The binder covers a patch of a bacterial blue (type 1) copper domain where several strands meet their connecting loops. Aromatic side chains, histidines and methionines make up much of this surface, alongside a few acidic groups and exposed stretches of backbone. Structures and outcomes alike come from computation, so read every effect on binding as a prediction rather than a measurement.

The target sequence: MTVRAGTTVTWTNHDEEPHTVAASDGSFHSPGMGTGATFSHLFPATGTFDYVCSIHPMMHGTVVVTS

The starting binder, an antibody Fv: VH: QVQLVQSGAEVKKPGSSVKVSCKASGGTFRINYFSWVRQAPGQGLEWMGWILPGFGLTNYAQKFQGRVIITADESSNTAYMELNSLKSEDTAVYYCAKSGYEETDDLGFRAPVGLVIWGQGTMVTVSS VL: DIVLTQTPLSLPVSLGDQASISCRSSQSVKKYGGNTYFHWYLQKPGQSPKLLIYKVSNRASGVPDRFSGSGSGTDFTLKISRVEAEDLGVYFCSQLGYSPPLTFGAGTKLELK

Co-folded model of the target and the binder:
Amino acid sequence: MTVRAGTTVTWTNHDEEPHTVAASDGSFHSPGMGTGATFSHLFPATGTFDYVCSIHPMMHGTVVVTS
Amino acid sequence: QVQLVQSGAEVKKPGSSVKVSCKASGGTFRINYFSWVRQAPGQGLEWMGWILPGFGLTNYAQKFQGRVIITADESSNTAYMELNSLKSEDTAVYYCAKSGYEETDDLGFRAPVGLVIWGQGTMVTVSS
Amino acid sequence: DIVLTQTPLSLPVSLGDQASISCRSSQSVKKYGGNTYFHWYLQKPGQSPKLLIYKVSNRASGVPDRFSGSGSGTDFTLKISRVEAEDLGVYFCSQLGYSPPLTFGAGTKLELK
Repeated sequence: MTVRAGTTVTWTNHDEEPHTVAASDGSFHSPGMGTGATFSHLFPATGTFDYVCSIHPMMHGTVVVTS
Repeated sequence: QVQLVQSGAEVKKPGSSVKVSCKASGGTFRINYFSWVRQAPGQGLEWMGWILPGFGLTNYAQKFQGRVIITADESSNTAYMELNSLKSEDTAVYYCAKSGYEETDDLGFRAPVGLVIWGQGTMVTVSS
Repeated sequence: DIVLTQTPLSLPVSLGDQASISCRSSQSVKKYGGNTYFHWYLQKPGQSPKLLIYKVSNRASGVPDRFSGSGSGTDFTLKISRVEAEDLGVYFCSQLGYSPPLTFGAGTKLELK
């Protein structure tokens, strides 16, 4: 997904399986997220931020932050 | 279009190691899942493990844990599979394969959907 | 690990026959977001495997509509309405969702009798 710098991204888990959102560079890490749980992170600076589910290692995502 | 080209056949002695390469052309290498699957002569398919190159993330099938090392080199768009302590039972064709993807509706994740592109295979023969 | 058991292991046919291949999993193949990550591959003689059906019933690109997949839970079926010579080879069922390992069935050899 792509957002502008200064955006707060909110993740919501609508899946029956628990998940986490864990940045590969360590800059953010959610607690375990059951169904309906939310996690938010402010992205103040531009960059590419890869993240994974630490429970399901074949799932990954990317936040691209632009000016 | 992604194409996967593997290194050539190898003949190895028991107790040695082999390292097979898989060069990807086309597409984005960094964010693609690459699996290694082997097939002994006249036998079925056996998944060995996978890598997500840009993340450096790997998982190995329990049978190969401790003997297999899967790596990737983003500068050459090449994945590698190294199998150590070879036995005659390791005689097989070794395939690399790239997963297809779908985005999930939640959390912005991408998830693999089957092995859509396969390399040509590399025969590894282990004989005394 | 999920064990996949294919039946039959060998399926002799005449061209034009209907063919049916079963795959049973040792535990329910997990759904993720309403999807069941269960797949079929065909390996023709001397070739690499090729994805045939993904997510139970979806034909991969270029796969003719004489191939159909069905099933849920632990029981999955691949059907070929009219076998052609190009369909001969070994069929593998497989599962892979969000969690490794990927597993395969032992294969079903579709061959002329």

Heavy-chain residues carry the prefix H:, light-chain residues L:, and target residues none. Numbering runs sequentially along each chain and follows no antibody scheme. Each candidate is built on, and compared with, the best design so far, called the parent.

For the candidate with valine in place of H:Phe109, we'd expect weaker binding than the parent's. The phenylalanine, in CDR-H3, lies against Tyr51, Val52, Cys53, Met59 and His60. Valine reaches only Met59 and His60. Although neighbors pick up new contacts, the smaller side chain probably leaves too much of this largely hydrophobic site unfilled.

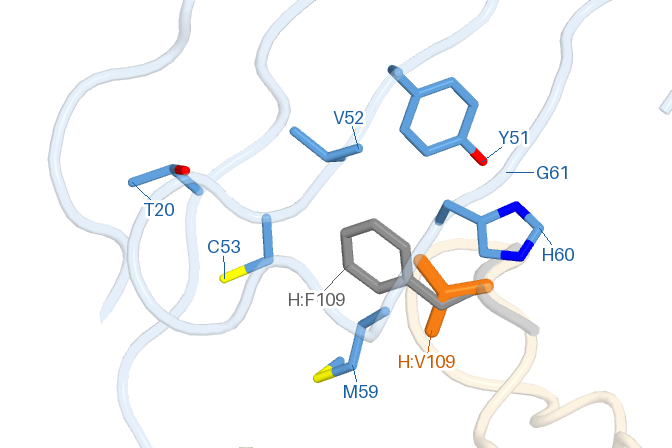
Valine in place of H:Phe109 near Tyr51, Val52, Met59 and His60, with the old side chain gray, the new one orange and target residues blue. Each close-up shows one of several predicted models, with close polar atoms joined by dashes; the text goes by what most predictions agree on, which may be fewer bonds.

With proline in place of H:Ile31 and tyrosine in place of H:Leu52, the complex is predicted to form less readily. The tyrosine, in CDR-H2, keeps leucine's contact with His60 and adds a hydrogen bond to it, while the proline gives up a faint touch on that histidine. Proline may also strain CDR-H1, but we cannot separate the two effects.

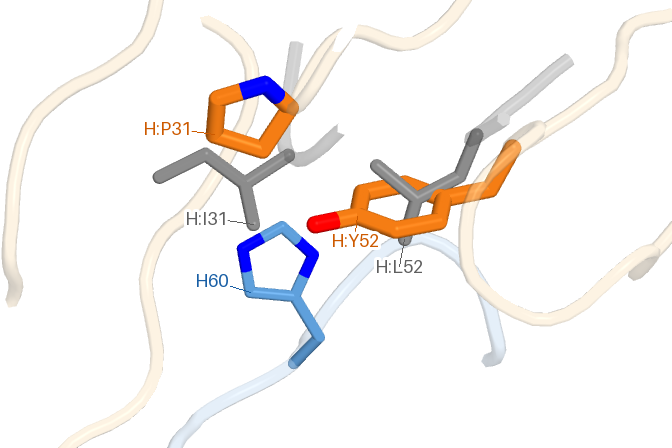
Proline in place of H:Ile31 and tyrosine in place of H:Leu52, beside His60.

Proline in place of H:Leu57 yields a binder expected to grip about as firmly as the parent. The leucine's contact with Val52 disappears, and H:Phe55 gains one with Tyr51. This part of CDR-H2 seems to contribute little, and the parent stays.

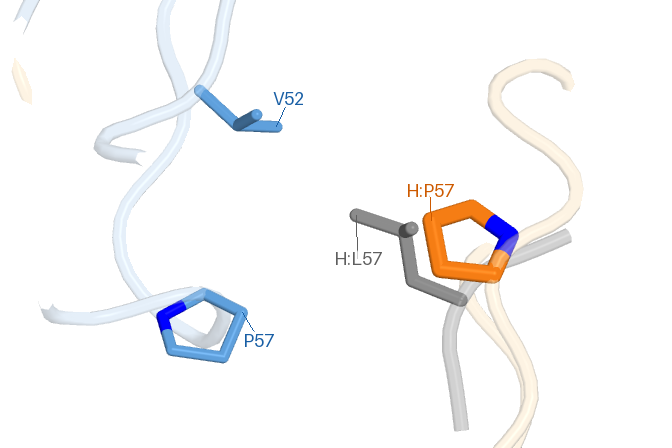
Proline in place of H:Leu57, with the target's Val52 and Pro57.

For glutamate in place of H:Gly108 together with aspartate in place of L:Gly97, we'd expect weaker binding. The backbone hydrogen bond from position 108 to Tyr51 survives, and the glutamate reaches Met1. The aspartate, like its predecessor, only grazes Met58. Charges beside methionines, or the loss of glycine's conformational freedom, could account for the cost.

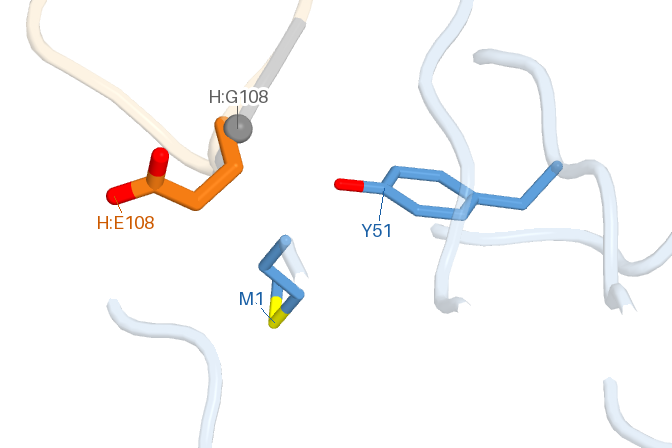
Glutamate in place of H:Gly108, with Met1 and Tyr51.

Given lysine in place of H:Phe55 and isoleucine in place of H:Leu107, the complex is predicted to form far less readily. In the parent, the phenylalanine covers Asp50, Val52 and His60, while the leucine rests against Trp11, Thr12, Asn13 and His19. The candidate cannot be placed reliably on the target, so its contacts are unknown. Disturbing both packing sites at once may be too much.

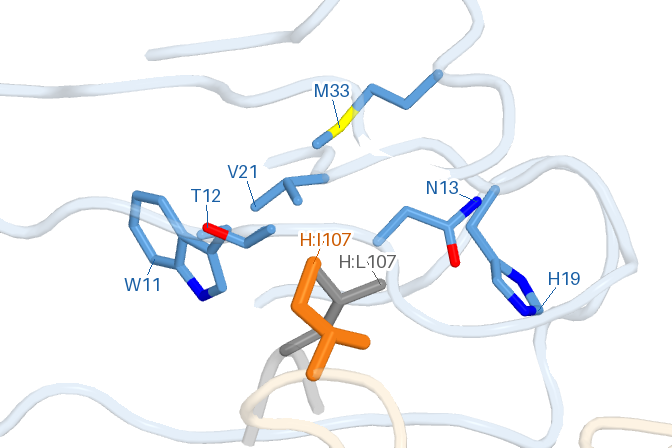
Isoleucine in place of H:Leu107, with Trp11, Thr12, Asn13 and His19.

Tyrosine in place of H:Phe55, combined with valine in place of H:Leu107, yields a binder expected to grip less firmly. Tyrosine preserves the ring's contacts and adds hydrogen bonds to Thr62 and the Gly61 backbone. Valine, however, only brushes Trp11, losing leucine's other contacts and its backbone hydrogen bond to Tyr51. The shortened side chain is the likelier cause, though neither mutation is tested alone.

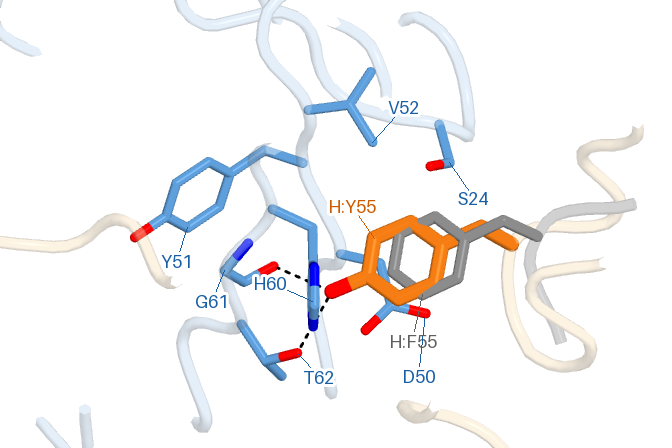
Tyrosine in place of H:Phe55, with Asp50, Val52, His60, Gly61 and Thr62.

With tryptophan in place of H:Phe109, we'd expect binding to be weaker than the parent's. The larger ring reaches Trp11, His19 and Val21 but leaves Val52, Cys53 and His60. Meanwhile H:Leu107 loses Asn13 and His19, and H:Asp106 loses its hydrogen bond to His14. Since valine also falls short here, the site appears to need a particular size and shape.

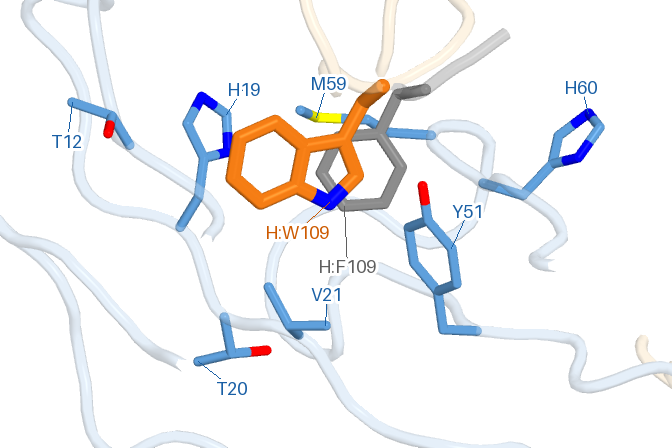
Tryptophan in place of H:Phe109, with His19, Val21, Tyr51, Met59 and His60.

When isoleucine stands in place of H:Tyr33, the modeled complex forms about as readily. This CDR-H1 position still contacts Met58 and His60 but no longer hydrogen-bonds to the Met58 backbone, while H:Arg110 gains a hydrogen bond to His60. Either the lost bond matters little or the new one offsets it. We keep the tyrosine.

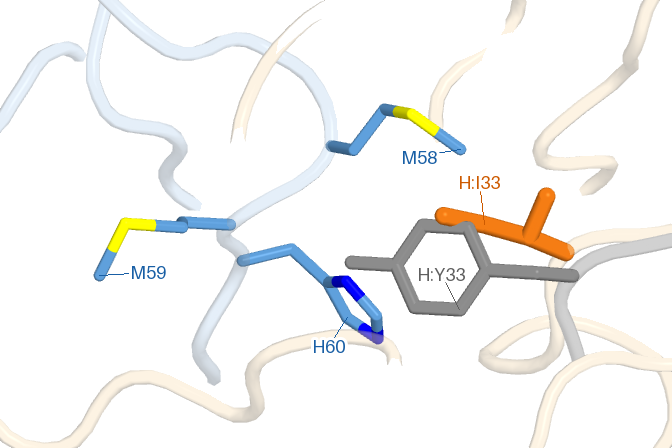
Isoleucine in place of H:Tyr33, with Met58, Met59 and His60.

Aspartate in place of H:Phe109, along with asparagine in place of L:Gly97, yields a binder predicted to grip far less firmly. No dependable bound arrangement emerges. A carboxylate is costly to strip of water and would be a poor substitute for a ring among Tyr51, Val52 and Met59, although the light-chain mutation near Met58 may contribute too.

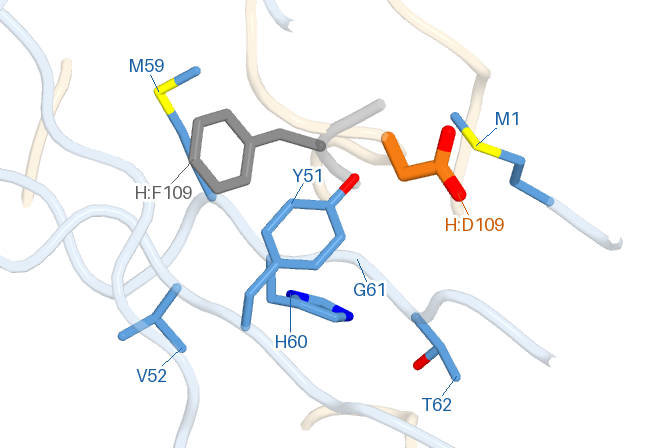
Aspartate in place of H:Phe109, with Tyr51, Val52, Met59 and His60.

For the candidate with serine in place of H:Arg110 and histidine in place of L:Lys30, we'd expect weaker binding. Serine keeps the backbone-to-backbone hydrogen bond with His60 but loses arginine's packing against that residue. In CDR-L1, histidine makes no lasting target contact, so lysine's salt bridge to Glu17 is gone. Either loss could explain the result.

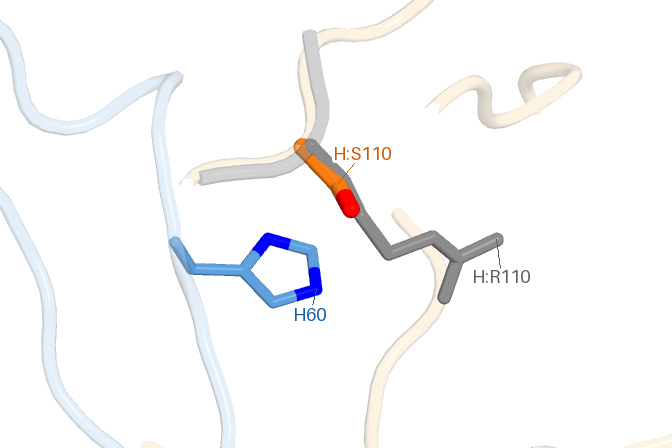
Serine in place of H:Arg110, beside His60.

With tyrosine in place of H:Leu57, the complex is predicted to form about as readily. The ring contacts Val52 just as leucine does, and L:Tyr98 trades Met59 for Glu17. Together with the proline result, this suggests a tolerant position, and the leucine stays.

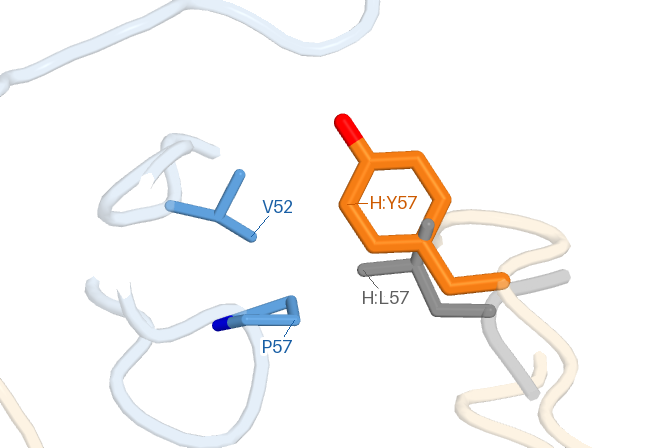
Tyrosine in place of H:Leu57, with the target's Val52 and Pro57.

Serine in place of H:Gly108 yields a binder expected to hold the target less firmly. The backbone hydrogen bond to Tyr51 remains, and the contacts offer no explanation. Glycine can adopt backbone angles that other residues resist, so the loop may depend on it, which would also fit the glutamate candidate.

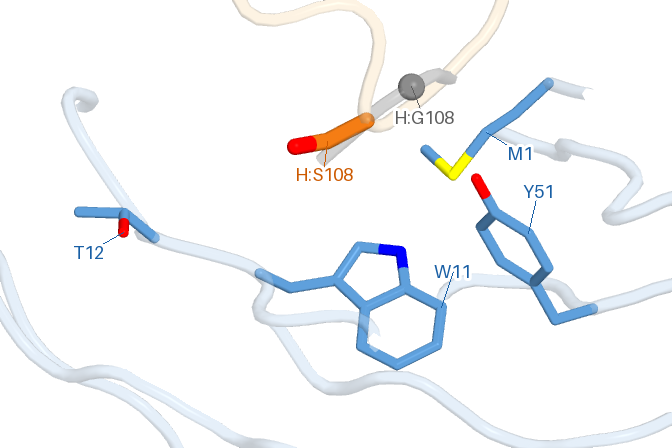
Serine in place of H:Gly108, with Met1, Trp11, Thr12 and Tyr51.

For serine in place of H:Asp106 together with methionine in place of H:Pro112, we'd expect stronger binding than the parent's. The aspartate rests against His14 and hydrogen-bonds to its backbone. Serine keeps that bond and adds others to Asn13 and the Thr12 backbone, while methionine preserves proline's contact with Met58. A small, neutral hydroxyl may suit this polar edge better, and methionine may relax the loop. We cannot divide the credit, and both mutations enter the new parent.

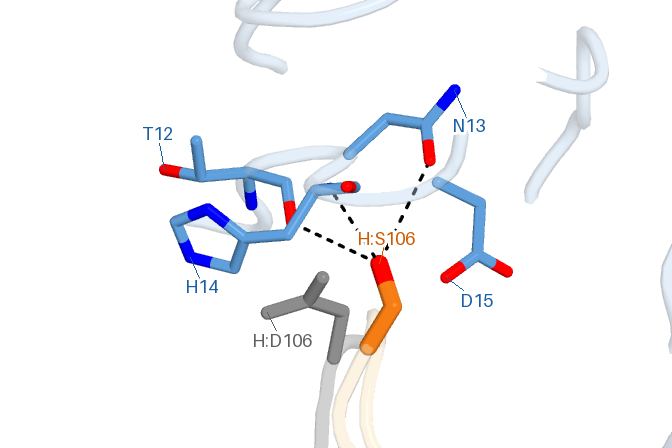
Serine in place of H:Asp106, with Thr12, Asn13, His14 and Asp15.

With methionine in place of H:Asp105, the complex is predicted to form more readily. Both side chains merely skim His14, so direct contact does not explain the gain. Elsewhere, H:Arg110 gains packing against His60 and a hydrogen bond to Thr62, H:Tyr33 bonds to the Met59 backbone, and H:Ser106 loses its bond to Asn13. The loop may settle differently, or benefit from shedding a negative charge near an acidic target. This candidate becomes the parent.

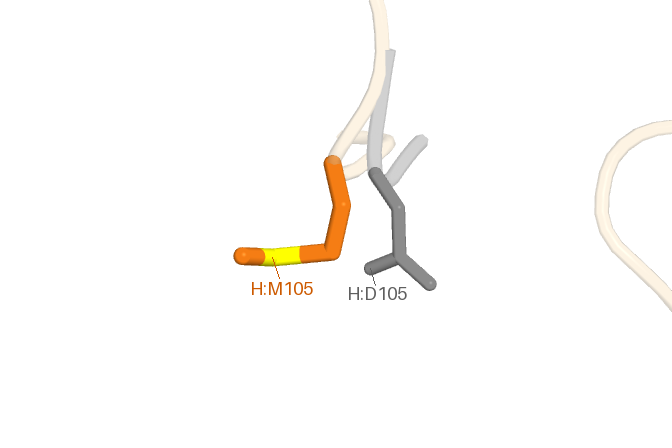
Methionine in place of H:Asp105, with no target residue close enough to draw.

Leucine in place of L:Val29 yields a binder whose predicted grip is about the same. Neither residue makes a persistent target contact, as suits a conservative change with little effect. The bond from H:Ser106 to Asn13 returns without evident benefit, and we keep the valine.

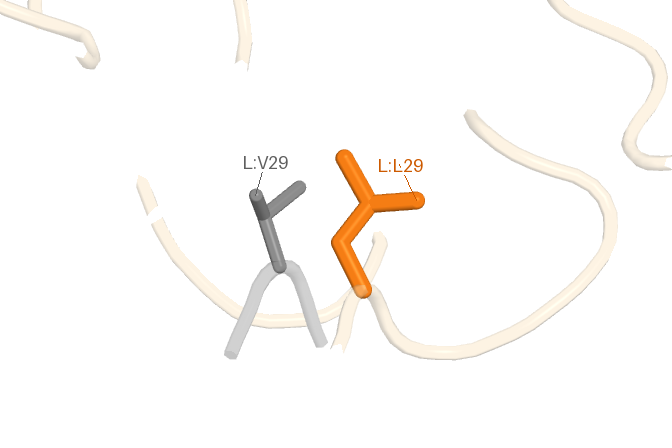
Leucine in place of L:Val29, with no target residue close enough to draw.

For aspartate in place of H:Glu102 and glycine in place of H:Arg110, we'd expect far weaker binding. Position 102 stays clear of the target either way. Glycine retains the backbone bond with His60 but loses arginine's packing there and its side-chain hydrogen bonds to His60 and Thr62. H:Phe55 also leaves His60, and new contacts from H:Tyr101 and H:Met105 do not compensate. As with serine here, the missing arginine is a plausible cause, though neither candidate isolates it.

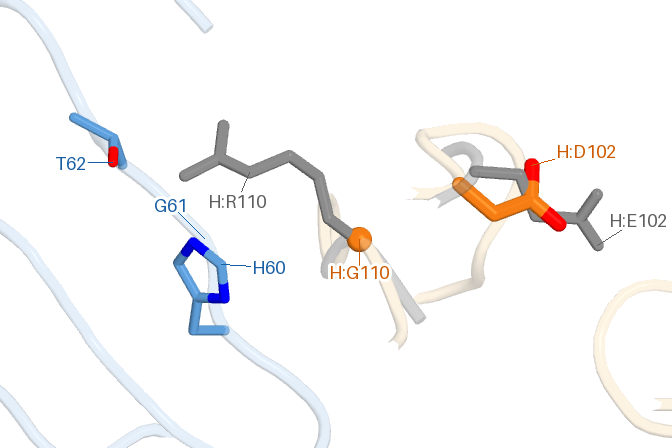
Glycine in place of H:Arg110 and aspartate in place of H:Glu102, with His60, Gly61 and Thr62.

Given tryptophan in place of H:Met105 and glutamine in place of L:Leu96, the modeled complex forms far less readily. Tryptophan still only skims His14, and glutamine still meets Met58, but H:Trp50 loses Met58 and H:Arg110 loses its bond to Thr62. A polar amide may spoil the hydrophobic surroundings of Met58, or the bulky ring may disturb CDR-H3.

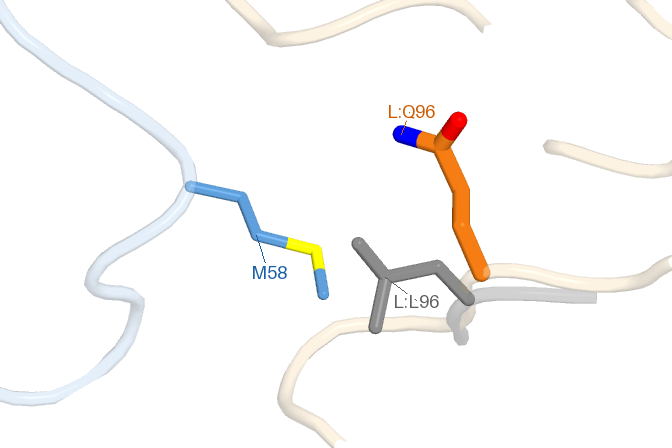
Glutamine in place of L:Leu96, beside Met58.

Methionine in place of H:Leu107, with leucine in place of L:Tyr32, yields a binder predicted to grip more firmly. Methionine keeps Trp11, Asn13, His19 and the backbone bond to Tyr51, giving up Thr12 and reaching Met33. In CDR-L1, tyrosine contacts only Met59 in this parent, whereas leucine also meets Glu17 and His56. H:Phe109 loses Val52. Both new side chains may fit the surface more closely, and we carry them forward together.

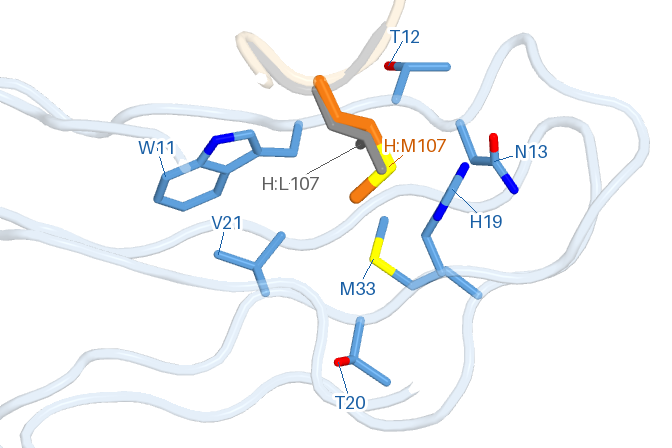
Methionine in place of H:Leu107, with Trp11, Asn13, His19 and Met33.

This last candidate is the best overall, with a confidently modeled interface and predicted binding far stronger than the starting design's. It carries H:Met105, H:Ser106, H:Met107, H:Met112 and L:Leu32.

Its sequence: VH: QVQLVQSGAEVKKPGSSVKVSCKASGGTFRINYFSWVRQAPGQGLEWMGWILPGFGLTNYAQKFQGRVIITADESSNTAYMELNSLKSEDTAVYYCAKSGYEETMSMGFRAMVGLVIWGQGTMVTVSS VL: DIVLTQTPLSLPVSLGDQASISCRSSQSVKKLGGNTYFHWYLQKPGQSPKLLIYKVSNRASGVPDRFSGSGSGTDFTLKISRVEAEDLGVYFCSQLGYSPPLTFGAGTKLELK

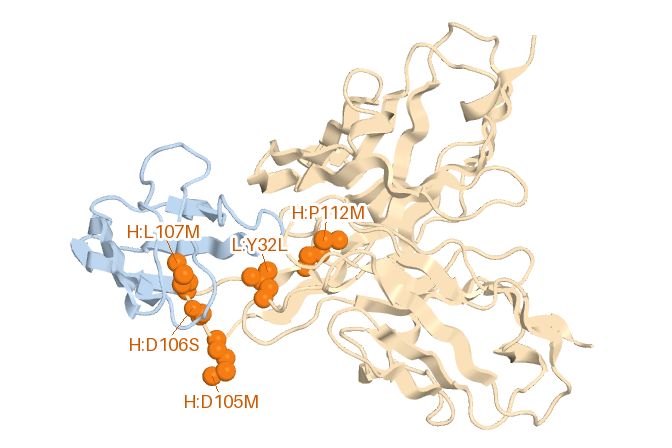
The final complex, with the target pale blue, the binder pale orange and side chains that differ from the start as orange spheres.

The predictions favor an interface built around CDR-H3. They call for phenylalanine at H:109, against Tyr51, Met59 and His60, and glycine at H:108, whose backbone bonds to Tyr51. Less certainly, because the mutations come in pairs, they favor a long, flexible hydrophobic side chain at H:107 reaching Trp11 and Met33, a small hydroxyl at H:106 beside His14, and arginine at H:110 for His60 and Thr62. At H:105, methionine is preferred to aspartate.

Around this core, the favored design surrounds Met58 with H:Tyr33, H:Trp50, H:Met112 and L:Leu96, lays H:Phe55 over Val52 and His60, sets L:Leu32 against His56 and Met59, and pairs H:Arg30 with Asp50. There is some latitude at H:33, H:57 and L:29. The predictions discourage resizing H:Phe109 or adding a side chain at H:108, and they cast doubt on beta-branched residues at H:107, on shortening H:Arg110, and on charged or polar replacements for hydrophobic contacts. An extra hydrogen bond is no guarantee of better predicted binding, especially when packing is lost elsewhere.